# Nanobody mutations at a strand edge of a mycobacterial TPM domain

This site on a TPM domain-containing protein from Mycobacterium posed a mixed chemical problem: an exposed strand offered backbone hydrogen bonds, while the surrounding surface interspersed greasy side chains with polar and charged ones.

Target sequence: MLSPDERREVERALAALRDGRGIRLWVVYVKDFGGLKPFRWAEDTMRANGFGETDAILAVATEDRTFSFRVPGAAINGTGIDVETIRRDGIGPAVARREWPRAAIAAARGLNMTPG

Starting nanobody (VHH): QVQLQESGGGLVQAGGSLRLSCTYSGQRSSSNIMGWFRQAPGKERETVATIDLYDGSTQYADAVKGRFTISRDNAKDTVYLEMNSLKPEDTAVYYCASELGVVSSGILRNWGQGTQVTVSS

Here is the predicted structure of the unmutated complex.
């Protein structure tokens, strides 16, 4: 899925987000969502794994090129971060092009930005 | 969602044995790690044993070493937990789970619904 160098690059972006905003972003790649809508799969996974209010998820179904990016409101309250812009401008284009590390980096860096 | 179905739980006397089974149809994980976990009333879920479905390597919690054996039958898409020399403290709901392939430092899992094991004195 990711090369060792790509994995390290993604891990650095995730660490920077955790250090910068206290958000733990979980990045998971699966082949498909087993017939579930992406948001349903992501919500089921978050619930089954006891996600807290600073845990976000980027779930990507690589064969379908679909994804769900779920960010708790409490994690970004008062920040001005627009999650839909991150989906539309960062994650979506990367997933459509099968650029798996870029999708994760776009998610992490989008959450770590300081809106003007 | 991936379906994990546990079976084989029940009531057994101390010193007895049980064999749990977990079938994993529809598995969509890039990870090969499966495991058995347990949760006693009022306690957090804990790892019992894990197995790598690819190479067969295993790990066990200290409390069950020498008494429990995890194994696999890849032809049947099944993982087993053979539990011997059962003690009352082994009483719990036992869950089968598979690891999801995550990039972060933590672990996410798909979980089965669980099967009750009760060990009477």

Numbering is sequential along each chain and follows no antibody scheme. All structures and outcomes were computed predictions, and real binding may differ.

Initially, the binder's CDR3 dominated the interface: its Val103 paired backbones with target Val27, and its Leu108 lay against target Trp26, Asn49 and Phe51. Each trial modified the best design so far, called the template.

## 1. V103N

Carrying V103N, the binder was impaired in predicted binding relative to the template. Valine had nestled among target Arg7, Val10, Val27 and Tyr29; in a shifted pose, asparagine met Trp26 instead. Burying an amide in that largely nonpolar pocket was probably costly.

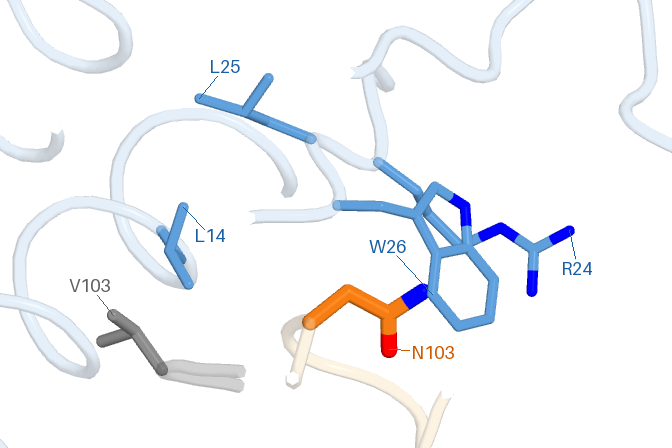
V103N near target Arg24 and Trp26, with the old binder overlaid on the new pose (old side chain gray, new orange, target blue). Throughout, dashed lines are the polar contacts of just the one model drawn; the description keeps to bonds found in a majority of the models.

## 2. V102F

Relative to the template, V102F seemed to disfavor modelled complex formation. This CDR3 residue left target Val28 for the pocket around Val10, Leu14 and Val27, displacing binder Val103 toward target Arg24 and Trp26. The ring apparently competed for its neighbor's place.

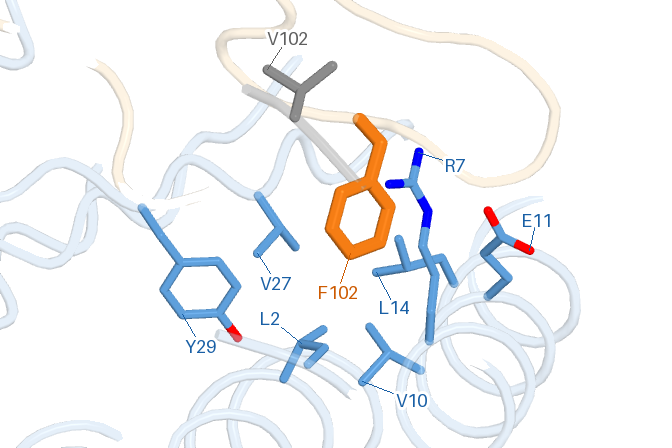
V102F near target Arg7, Val10, Leu14 and Val27.

## 3. G101E, V103L, L108F

Predicted binding with G101E, V103L and L108F worsened greatly. Binder Gly101 had skimmed the target strand, while the other two positions filled nonpolar sites. Added bulk or charge may have interfered, but no reliable pose emerged to show how.

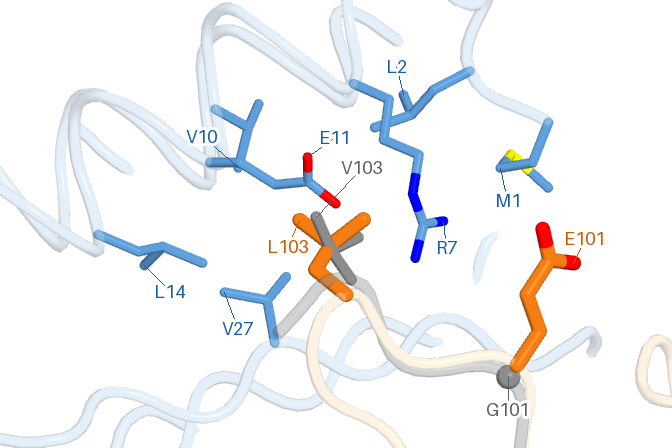
V103L and G101E near target Arg7, Val10 and Val27.

## 4. G101N, V103I, L108M

In the G101N, V103I and L108M variant, predicted recognition roughly equalled that of the template, which was retained. Binder Asn101 paired backbones with target Tyr29, isoleucine stayed in the pocket, and methionine additionally reached target Thr45 and Ile57. These wider contacts brought no evident benefit.

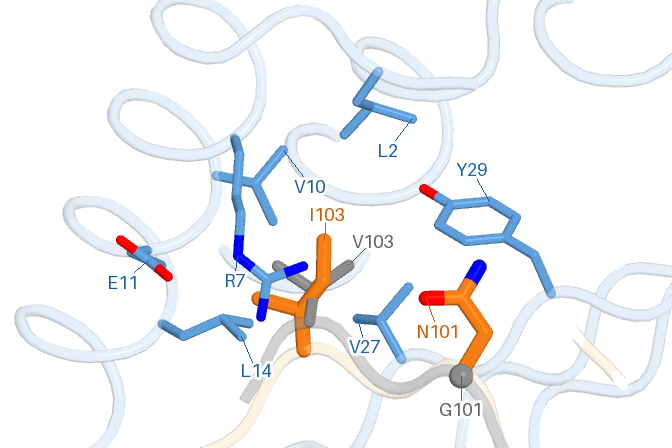
V103I and G101N near target Val10, Val27 and Tyr29.

## 5. G106T

G106T likely made the nanobody a much looser binder than the template, according to the prediction. Glycine here in CDR3 had only grazed target Trp26, and the variant could not be placed confidently. The loop may have needed a conformation that threonine resisted.

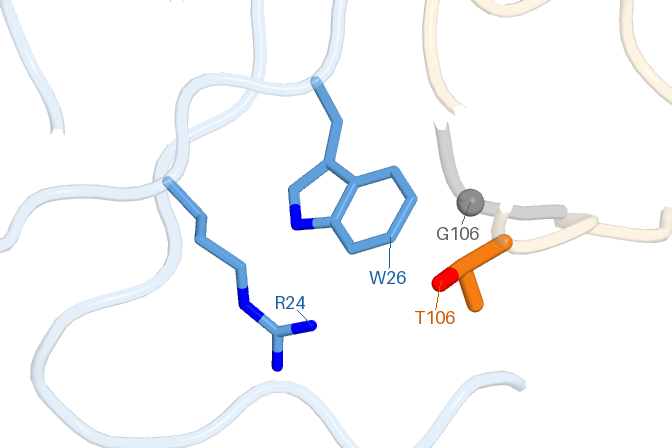
G106T near target Arg24 and Trp26.

## 6. S30F

Carrying S30F, the binder was improved in predicted binding and became the template. The CDR1 serine had scarcely reached target Tyr29, whereas phenylalanine covered Met1, Tyr29, Val30, Lys31 and Thr62. Binder Arg28 also gained a backbone hydrogen bond with target Lys31. The ring plausibly supplied a second anchor beside CDR3.

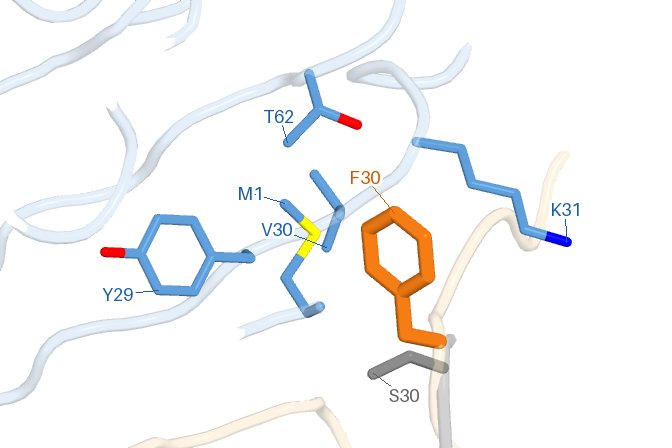
S30F near target Met1, Tyr29 and Thr62.

## 7. S104F, R109N

Relative to the template, S104F with R109N seemed to leave modelled complex formation essentially unaffected, and neither was kept. Binder Phe104 settled against target Leu14, which serine had only brushed, but binder Val103 lost its hydrogen bond to target Arg7. Position 109 still bonded to target Asn49 through its backbone.

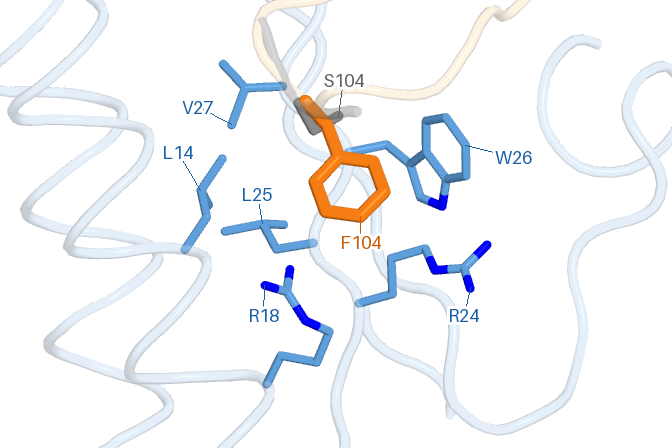
S104F near target Leu14 and Trp26.

## 8. V102F

Predicted binding with V102F, now alongside binder Phe30, worsened sharply. The new ring again occupied the pocket, while binder Val103 lost target Val10 and binder Gly101 lost its backbone pairing with target Tyr29. The CDR1 anchor evidently did not offset this disruption.

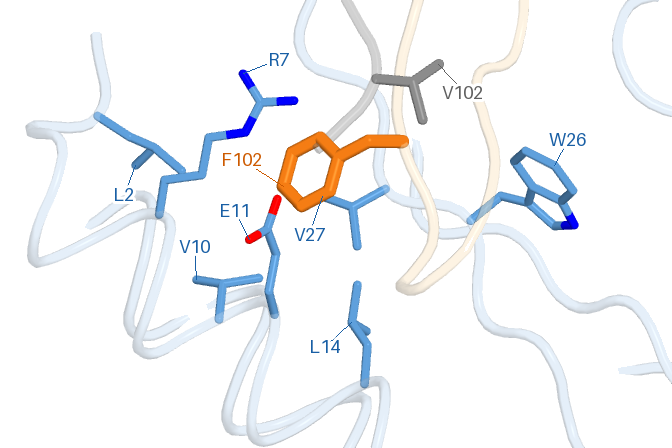
V102F near target Val10, Leu14 and Val27.

## 9. V102L, V103N

In the V102L and V103N variant, predicted recognition was far poorer than in the template. Leucine took over the pairing with target Val27, and asparagine moved out to Arg24 and Trp26, echoing trial 1. The shifted pose also broke the salt bridge between binder Arg28 and target Asp32.

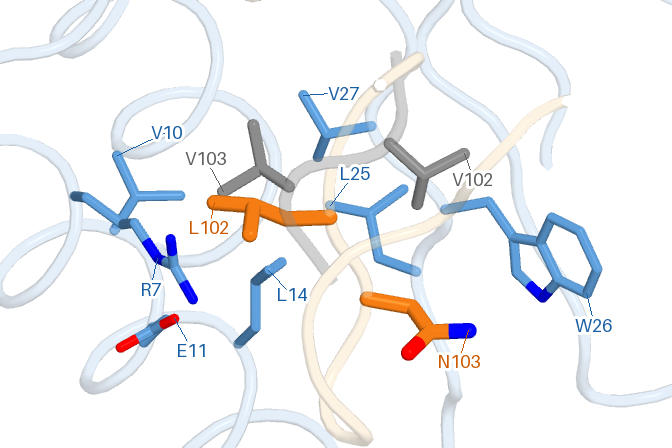
V102L and V103N near target Val10, Trp26 and Val27.

## 10. F30L, I107M, L108M

Together, F30L, I107M and L108M were expected to make a much looser binder than the template. Leucine kept most of the CDR1 contacts but missed target Thr62. Binder Met107 remained peripheral, and Met108 added target Val28. These modest differences did not explain so large a decline.

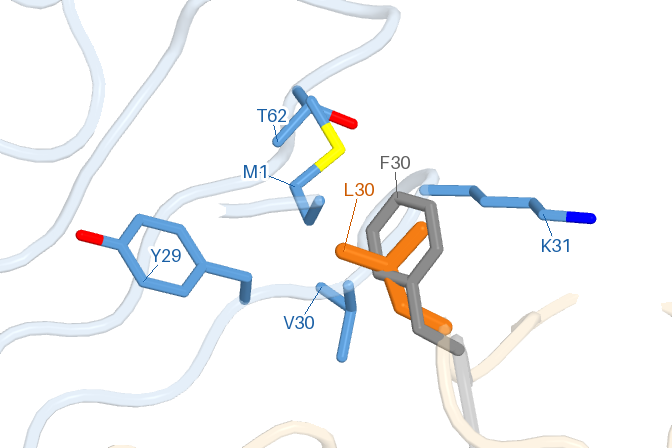
F30L near target Met1, Tyr29 and Thr62.

## 11. F30Y

Carrying F30Y, the binder was improved in computed binding and replaced the template. Tyrosine preserved the ring's contacts and added a hydrogen bond to target Thr62. Because only a hydroxyl had been added, that bond was the likely source of the gain.

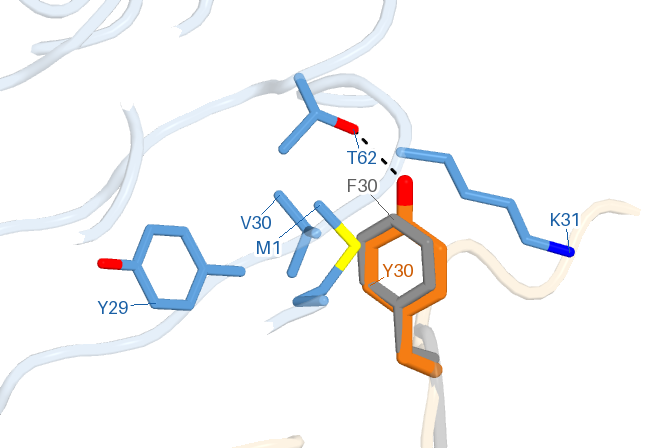
F30Y near target Tyr29, Lys31 and Thr62.

## 12. Y54R, V102F, S104V

Relative to the template, Y54R, V102F and S104V seemed to favor modelled complex formation, and all were carried forward. CDR3 changed register. Binder Val104 entered the pocket of target Val10, Leu14 and Val27 and paired backbones with Val27, while binder Val103 moved onto target Val28. The new phenylalanine lay against target Met1, Leu2, Arg7 and Tyr29, pairing backbones with Tyr29. Position 54 in CDR2 made no persistent contact before or after.

V102F alone had twice been unfavorable. Here, valine at 104 may have filled the pocket and freed the ring for an adjacent site, although no variant isolated that contribution.

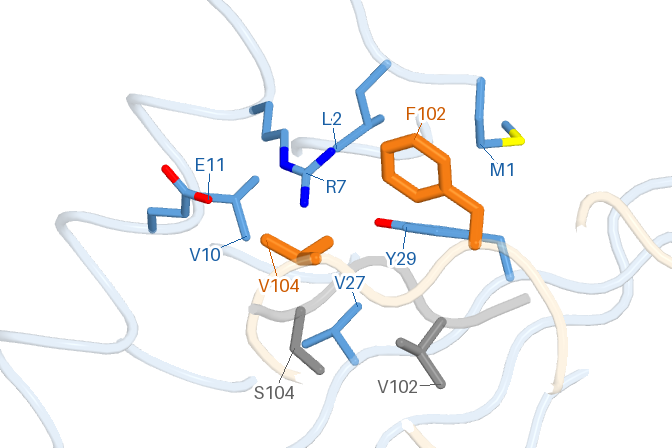
V102F and S104V near target Met1, Val10, Val27 and Tyr29, with the old binder overlaid on the new pose.

## 13. F102G, R109L, N110I

Predicted binding with F102G, R109L and N110I worsened greatly. Glycine kept the backbone bond to target Tyr29 but surrendered the ring's packing, and binder Tyr30 lost its hold on target Met1, Tyr29 and Thr62. Contacts at binder positions 109 and 110 were unchanged. The two binder rings may have supported each other, though the mutations were not separated.

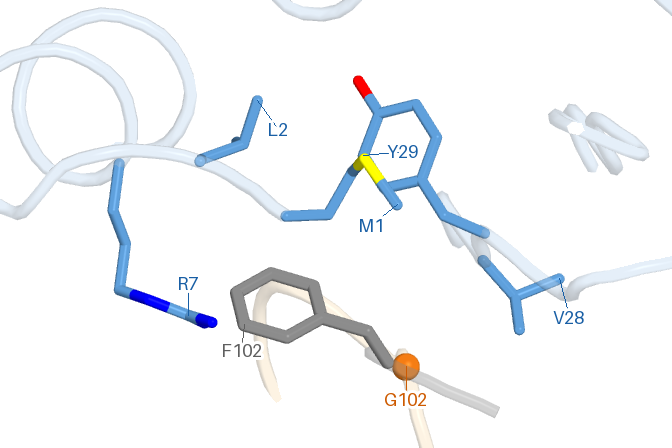
F102G near target Met1, Leu2, Arg7 and Tyr29.

## 14. Y30F, D52N, G106P

In the Y30F, D52N and G106P variant, predicted recognition was far poorer than in the template. The hydrogen bond to target Thr62 disappeared. Proline pressed against target Trp26, while neighboring binder Ser105 lost its backbone bond to target Arg24. CDR2 position 52 still lacked a steady contact. Both the missing hydroxyl and a stiffer loop could have contributed.

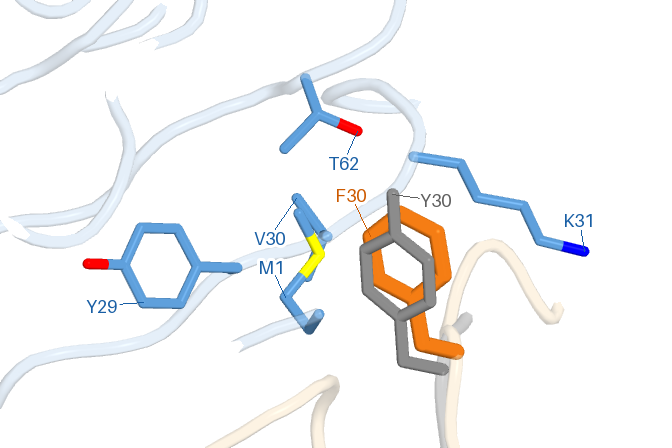
Y30F near target Tyr29 and Thr62.

## 15. I107S, R109W

I107S with R109W was predicted to make a tighter binder, which became the template. Binder Ser107 only brushed target Trp26, and binder Trp109 retained the backbone bond to target Asn49. New contacts arose in CDR1, where binder Ser29 met target Val30 and Lys31 and hydrogen-bonded to the latter's backbone. Contacts at the mutated positions did not explain the gain.

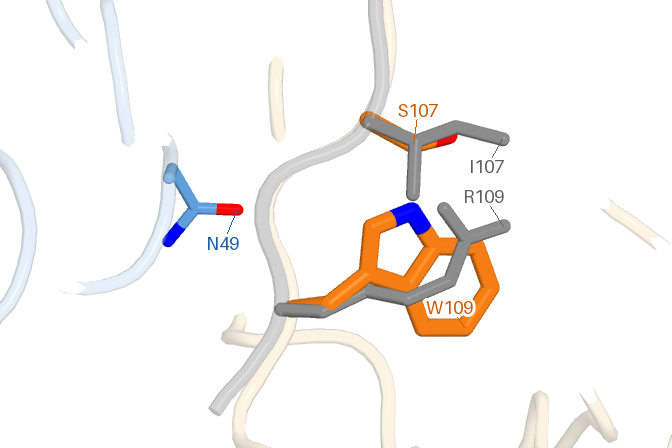
R109W and I107S near target Asn49.

## 16. L108F

Carrying L108F, the binder was severely impaired in predicted binding relative to the template. Phenylalanine retained leucine's partners and added target Thr45 and Ile57, but binder Leu100 and Trp111 lost their packing against target Thr45 and Ala48, respectively. The ring probably crowded its neighbors away.

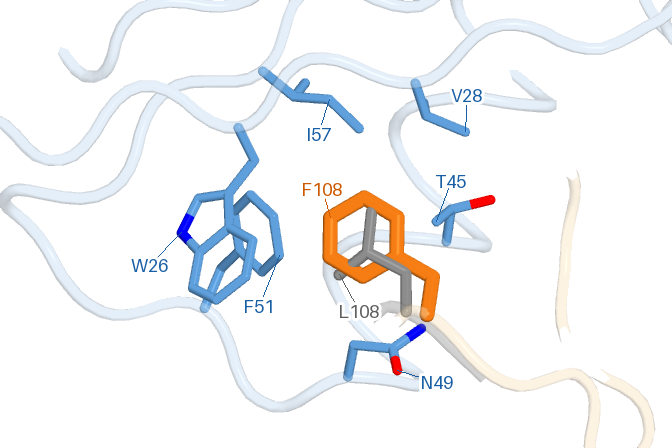
L108F near target Trp26, Thr45, Phe51 and Ile57.

## The final design and the target's preferences

The best design, from trial 15, combined S30Y, Y54R, V102F, S104V, I107S and R109W. It had a confidently modelled interface and far better predicted binding than the start.

Final sequence: QVQLQESGGGLVQAGGSLRLSCTYSGQRSYSNIMGWFRQAPGKERETVATIDLRDGSTQYADAVKGRFTISRDNAKDTVYLEMNSLKPEDTAVYYCASELGFVVSGSLWNWGQGTQVTVSS

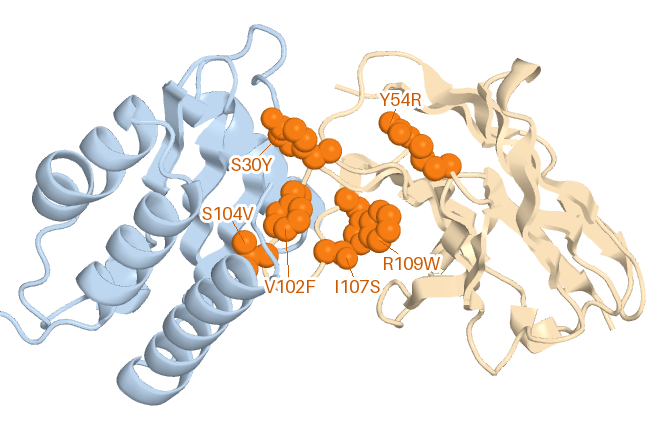
The final complex, with the target pale blue, the binder pale orange and side chains differing from the start as orange spheres.

The predictions favored a CDR3 whose backbone paired with target Val27 and Tyr29, with a branched aliphatic side chain in the pocket beside target Val10 and Leu14. In the final register, binder Val104 filled that pocket, with Val103 and aromatic Phe102 covering the adjacent surface. In CDR1, they favored tyrosine at position 30, which combined ring packing with a hydrogen bond to target Thr62. Binder Leu100, Leu108 and Trp111 covered the patch around target Trp26, Trp41 and Ala48, while position 109 bonded through its backbone.

The predictions argued against a polar residue at the pocket position, phenylalanine at binder position 108, and phenylalanine at 102 without accompanying mutations. Binder Gly106 appeared best left alone.